Designing a minibinder against a DUF3019 protein

A tyrosine on a strand marks this site on the target, a DUF3019 domain-containing protein from Alteromonadaceae. The starting binder is a helical protein of 93 residues. All structures here are modeled, so read every effect on binding as a prediction rather than a measurement.

Target sequence: MFKINLASALFVVCLASTPSSIAQPLEHTMQATPARCVALHQGQTCYQLVDISWQLNSIGSYCLFISSSTEALTCWQQNSQQQGVYKYDVQSAEDVVFSIKDMKSLQTVMQLRFEIAWVYNQSQQRRSTWRLF

Starting binder: DRDDDDDDDEDFDEVLKEFNRAVTEYLSDRDALDPDVLDNILGRLIRYTDDDSVVELVEQLRKAMRQPKASFSQLLQLLEELYDNLRRARQSS

Here is the predicted structure of the unmutated complex.
Amino acid sequence: MFKINLASALFVVCLASTPSSIAQPLEHTMQATPARCVALHQGQTCYQLVDISWQLNSIGSYCLFISSSTEALTCWQQNSQQQGVYKYDVQSAEDVVFSIKDMKSLQTVMQLRFEIAWVYNQSQQRRSTWRLF
Amino acid sequence: DRDDDDDDDEDFDEVLKEFNRAVTEYLSDRDALDPDVLDNILGRLIRYTDDDSVVELVEQLRKAMRQPKASFSQLLQLLEELYDNLRRARQSS
């Protein structure tokens, strides 16, 4: 007579199967597509058209900045949770930082380092193989 | 009407920028390179240089781009050597 006890014990697990309707929201996201620019040499200007995309989960006035400039790239007023995208033509030999700043508090709410990678060190240096994509 | 291409507005620095853009876009996304675009840039680079090393590398690179068996690493090595020689040639002028 072993059937009764096992069924009762296993059924307690099924009551925990009311999965929390807790959404796992990504509160804030920011990403670059592509994620980096690859040059031949360290110090070469790297050219890459980049889509900077984000999702902000807060109301406010925001501006997007790039570390190479003091002027905002774009600014907006956000009245609800929204996604955004900004297309930027990166021309840089150095990493750049994209940041979203809350213009009321002047705090940076998100930032993203866009990396400039290279395949070879300086021309007088030993070549190093760097994996691409 | 004029039949001339207006090549007087183009200079070596402008073609070199086009080369650098084409290469760095290719390194970031292999599908971004149009072989016909790169071939046009290479043909224009030759017009601005008497450097035998640059001319030879351009010829090797154009030949490699026509071969279906050319590997990314082979093209990358030729592009690196060409970039290095173009940079040195510019500094010498």

The binder's helix 1 lies against that tyrosine, target Y47, while helix 4 meets target loop residues H41 and Y120. Each step mutates the template, meaning the best binder so far.

1. What do V23Y and S28Y in helix 1 do alongside L76M in helix 4? The variant ranks far lower. In the template, V23 packs against target L40, S28 hydrogen-bonds to target Q48 and the V38 backbone, and L76 touches target Y120. The tyrosines may be too bulky, but the model cannot place this binder reliably.

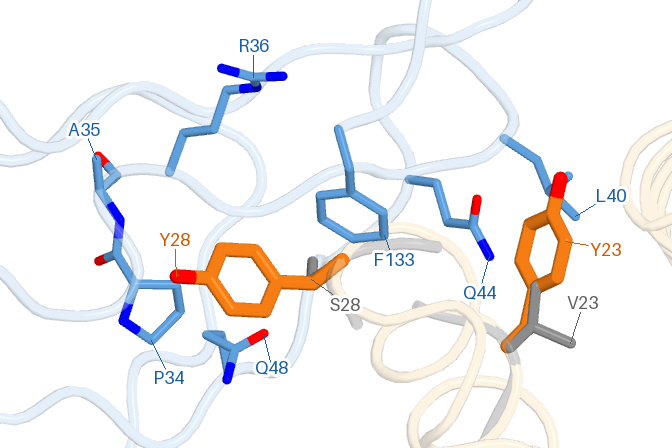
S28Y and V23Y overlaid on the earlier pose near target R36, L40 and Q48, with old side chains gray, new ones orange and target residues blue. Each close-up shows one of several predicted models, with close polar atoms joined by dashes; a bond that most other predictions lack is treated as absent in the text.

2. What if L76M comes with E25L and the loop mutation D29Q? The calculation strongly disfavors the set. Binder E25 only grazes target Y47 and Q48, and D29 has no lasting contact. No dependable pose emerges. L76M, shared with step 1, is a suspect but is never tested alone.

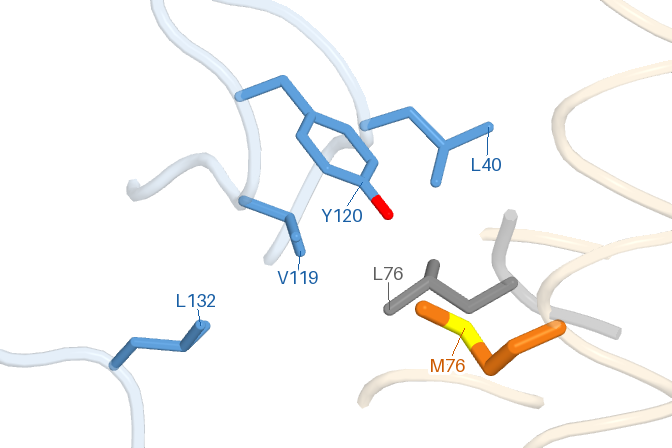
L76M near target L40, V119, Y120 and L132.

3. How do Y26F, L76V and E80I fare? They come out behind in the prediction. Position 26 stays off the target. The shorter V76 loses the packing on target Y120, while I80 trades a hydrogen bond and packing with target H41 for contact with L40, still touching Y120. Either loss could matter.

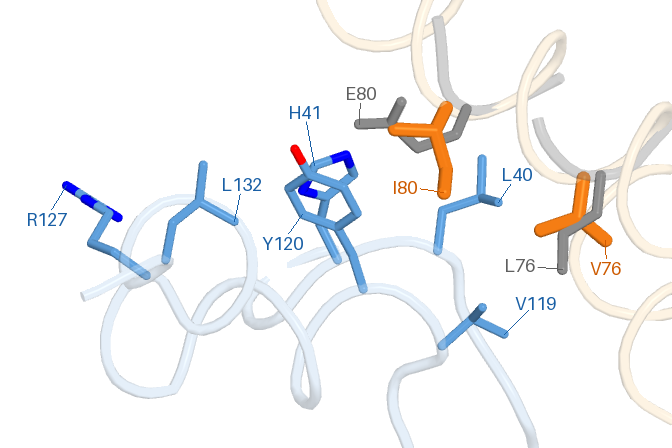
E80I and L76V near target L40, H41, V119 and Y120.

4. What happens with T24N, in helix 1? It ranks higher and becomes the template. Threonine packed on target A39 and C46 and hydrogen-bonded to the Y47 backbone. Asparagine packs on C37 and C46 and bonds to the backbones of both V38 and Y47. Its amide can donate and accept hydrogen bonds, which probably suits these strand edges. Binder L27 also gains contact with target V119.

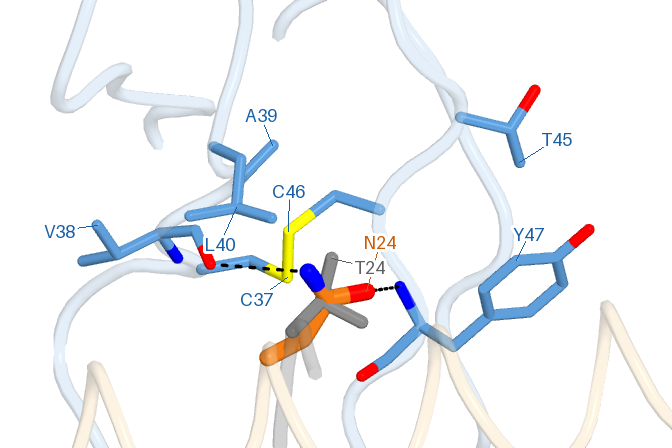
T24N among target C37, V38, A39, C46 and Y47.

5. What comes of R21P, E25Q and Y83I? They fall far behind in the prediction, with no convincing pose. Binder R21 had packed on target Y47 and formed a salt bridge with D89, E25 was marginal, and Y83 in helix 4 lay against target L40, H41 and Q44. Proline removes the charge and may distort the helix, though its share is unknown.

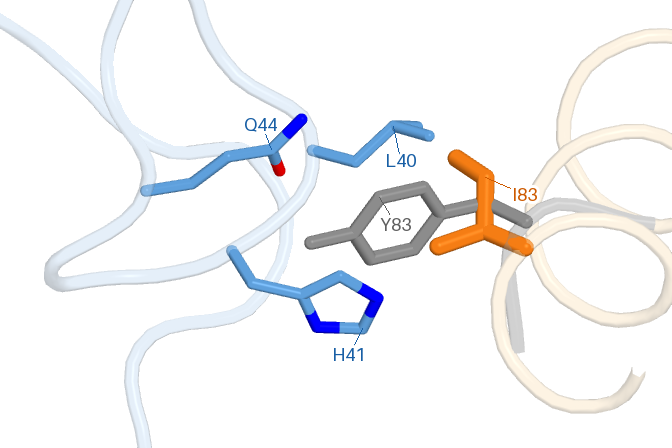
Y83I overlaid on the earlier pose near target L40, H41 and Q44.

6. How does helix 1 take N20F, R21W and E25D? This variant ranks much lower, and its placement is uncertain. Phenylalanine cannot make binder N20's hydrogen bond to target Q44, and tryptophan cannot replace the salt bridge to D89. Both rings might also crowd target Y47.

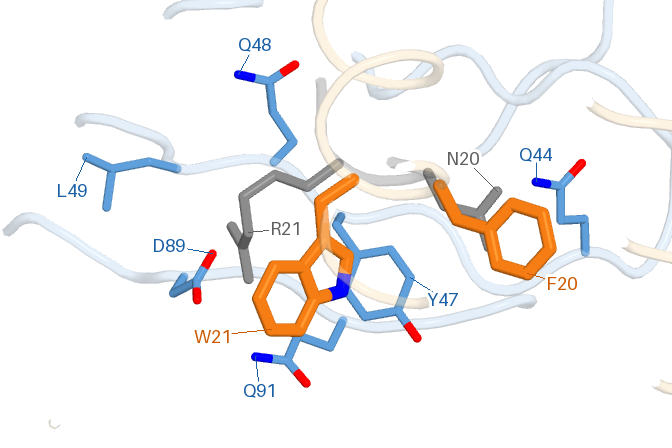
R21W and N20F overlaid on the earlier pose near target Q44, Y47 and D89.

7. What about K17W, L27W and E80W? The trio is predicted to be strongly deleterious. In the template, K17 rests on target Y47, L27 on V38, A39, L40 and V119, and E80 on H41 and Y120. Tryptophan may not fit these occupied spaces, but without a trustworthy pose no single clash can be identified.

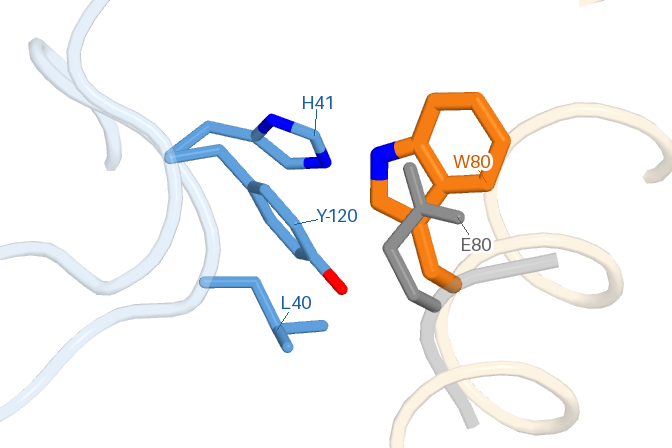
E80W overlaid on the earlier pose near target L40, H41 and Y120.

8. Does N20D alone matter? It is predicted to be neutral, so the template stays. The similarly sized aspartate keeps the packing on target Y47 but loses the hydrogen bond to Q44, suggesting that bond contributes little.

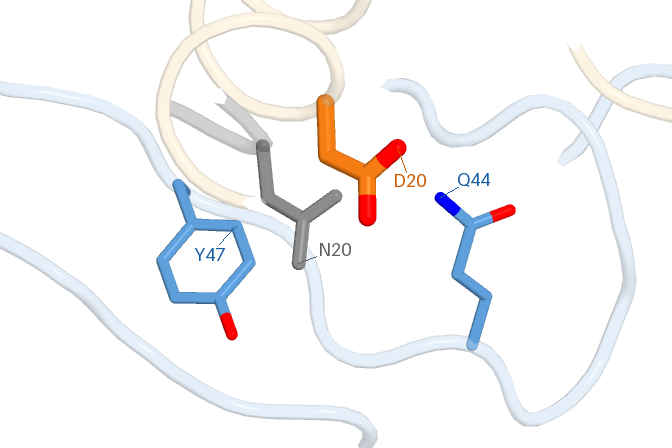
N20D beside target Q44 and Y47.

9. What does N24Q do? It is heavily disfavored by the calculation, which finds no reliable pose. Glutamine carries the same amide one carbon farther out. That reach probably spoils the fit to the backbones of target V38 and Y47, where the shorter threonine and asparagine were both accommodated.

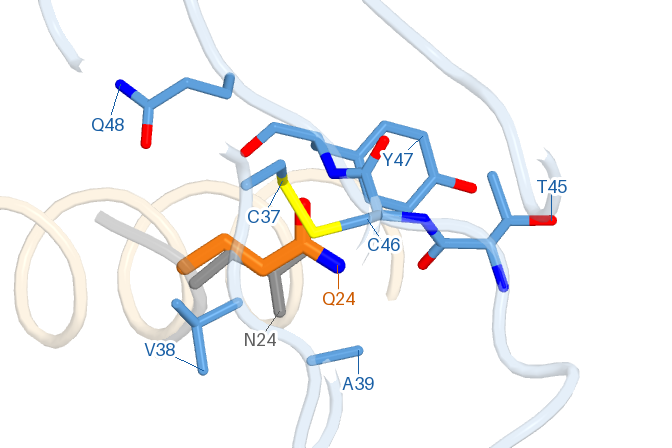
N24Q overlaid on the earlier pose near target C37, V38, C46 and Y47.

10. How does S28L, at the end of helix 1, compare? It comes out ahead in the prediction and is carried forward. Serine's hydrogen bond to target Q48 gives way to leucine packing on P34 and R36. The proline ring and arginine's carbon chain plausibly offer a nonpolar surface, although the pose also shifts, so the gain may not be purely local.

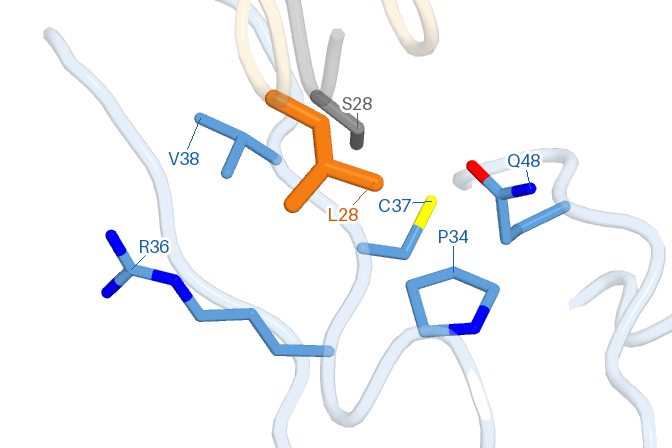
S28L near target P34, R36 and Q48.

11. What does E80I do by itself? The ranking barely moves, and the mutation is not kept. Isoleucine holds on to target Y120 but leaves H41, while binder D84 gains a hydrogen bond to Y120, perhaps compensating. This hints that the other mutations drove step 3, although the template has since changed.

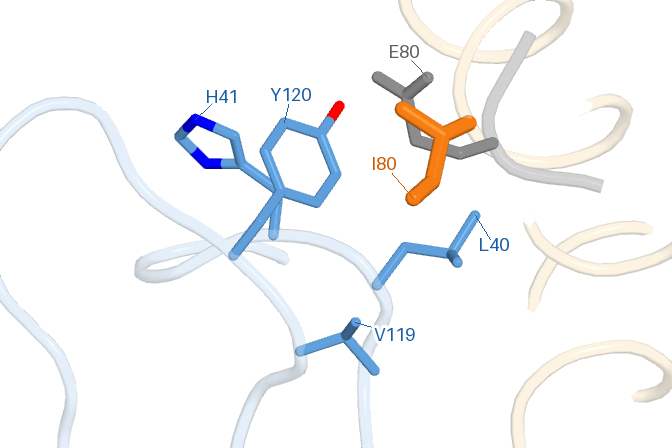
E80I near target H41 and Y120.

12. And E80I with E18S and L79F? The combination ranks lower. Position 18 has no stable target contact either way, position 79 still just brushes target L40, and I80 again touches Y120. Since E80I alone was neutral, the added mutations are implicated, but the contacts do not show why.

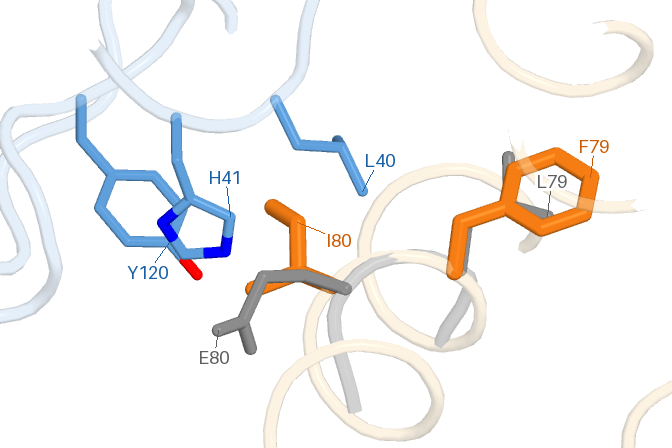
E80I and L79F near target L40, H41 and Y120.

13. Does E59A, in helix 3, register? It is predicted to be neutral and is left out. Neither side chain engages the target, and a new contact between binder N24 and target V38 brings no evident benefit.

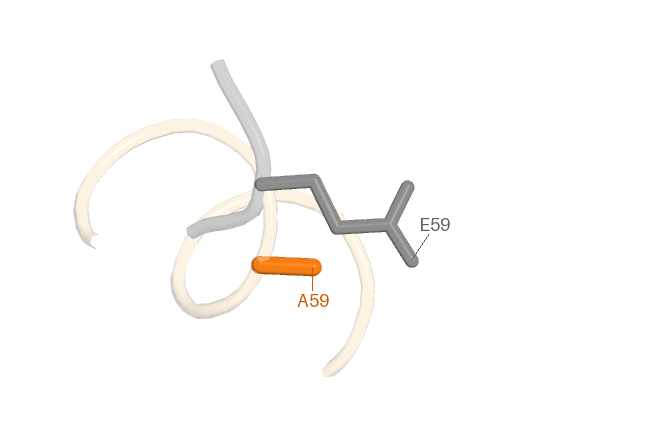
E59A, with no target residue close enough to draw.

14. What follows from Q74N, in helix 4? The calculation has no real preference, so Q74 remains. Neither amide makes steady contact with the target, which likely explains the indifference to length.

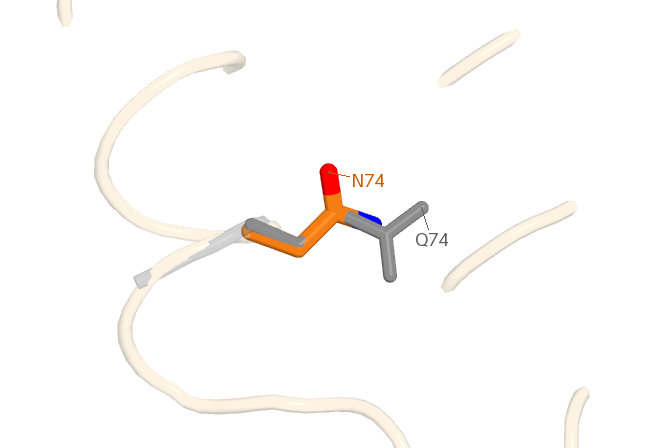
Q74N, with the old binder overlaid on the new pose and no target residue close enough to draw.

15. What do N20D, E80D and Y83H do together? The calculation favors them, and all three enter the template. D20 packs on target Y47 as N20 did. D80 keeps contact with Y120 and hydrogen-bonds to H41, where the template's E80 only packed. The smaller H83 retains L40 and Q44 but leaves H41. Shorter side chains may settle better around that histidine. N20D was neutral on an earlier template, pointing toward the helix 4 pair, but neither is isolated.

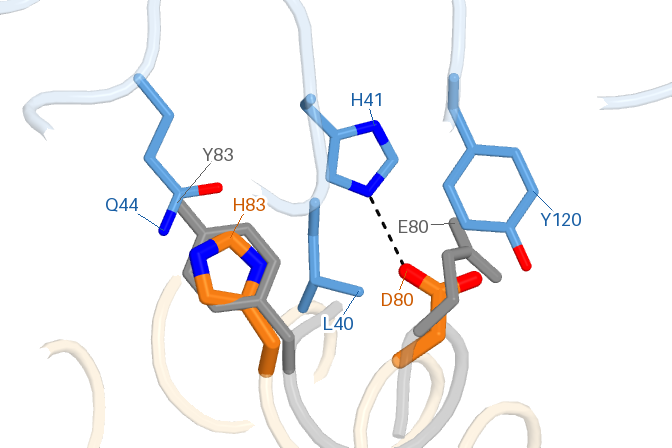
E80D and Y83H near target L40, H41, Q44 and Y120.

16. What is the effect of Q77G, in helix 4? It ranks about level, and the template is unchanged. Glycine can weaken a helix, but neither residue has a steady target contact and no cost is apparent.

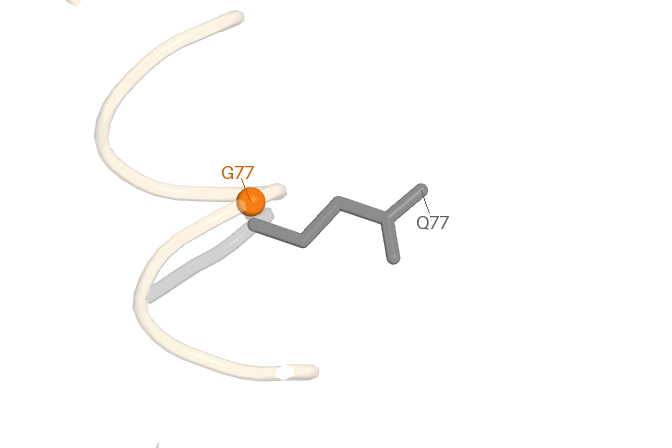
Q77G, with no target residue close enough to draw.

The best design comes from step 15 and carries N20D, T24N, S28L, E80D and Y83H. It ranks far higher than the start, with a confidently predicted interface.

Final binder: DRDDDDDDDEDFDEVLKEFDRAVNEYLLDRDALDPDVLDNILGRLIRYTDDDSVVELVEQLRKAMRQPKASFSQLLQLLDELHDNLRRARQSS

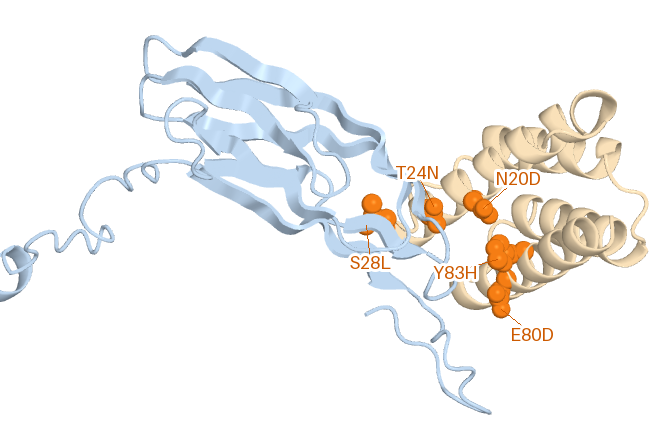
The final complex, target pale blue and binder pale orange, with side chains that differ from the start as orange spheres.

The predictions favor a binder whose helix 1 carries most of the interface. Position 24 wants asparagine, bridging the backbones of target V38 and Y47, and position 28 prefers leucine to serine, packing on P34 and R36. Binder K17, D20 and R21 surround target Y47, with K17 hydrogen-bonding to Q91 and R21 pairing with D89. Aliphatic V23 and L27 cover target L40. On helix 4, the favored combination puts a short acid at 80, against target H41 and Y120, and histidine at 83, against L40 and Q44.

The calculations argue most directly against glutamine at 24. Combinations that put large aromatics on the contact face of helix 1, remove R21 or replace L76 also rank lower, though individual blame is unresolved. Mutations at 59, 74 and 77, away from the target, offer no predicted gain.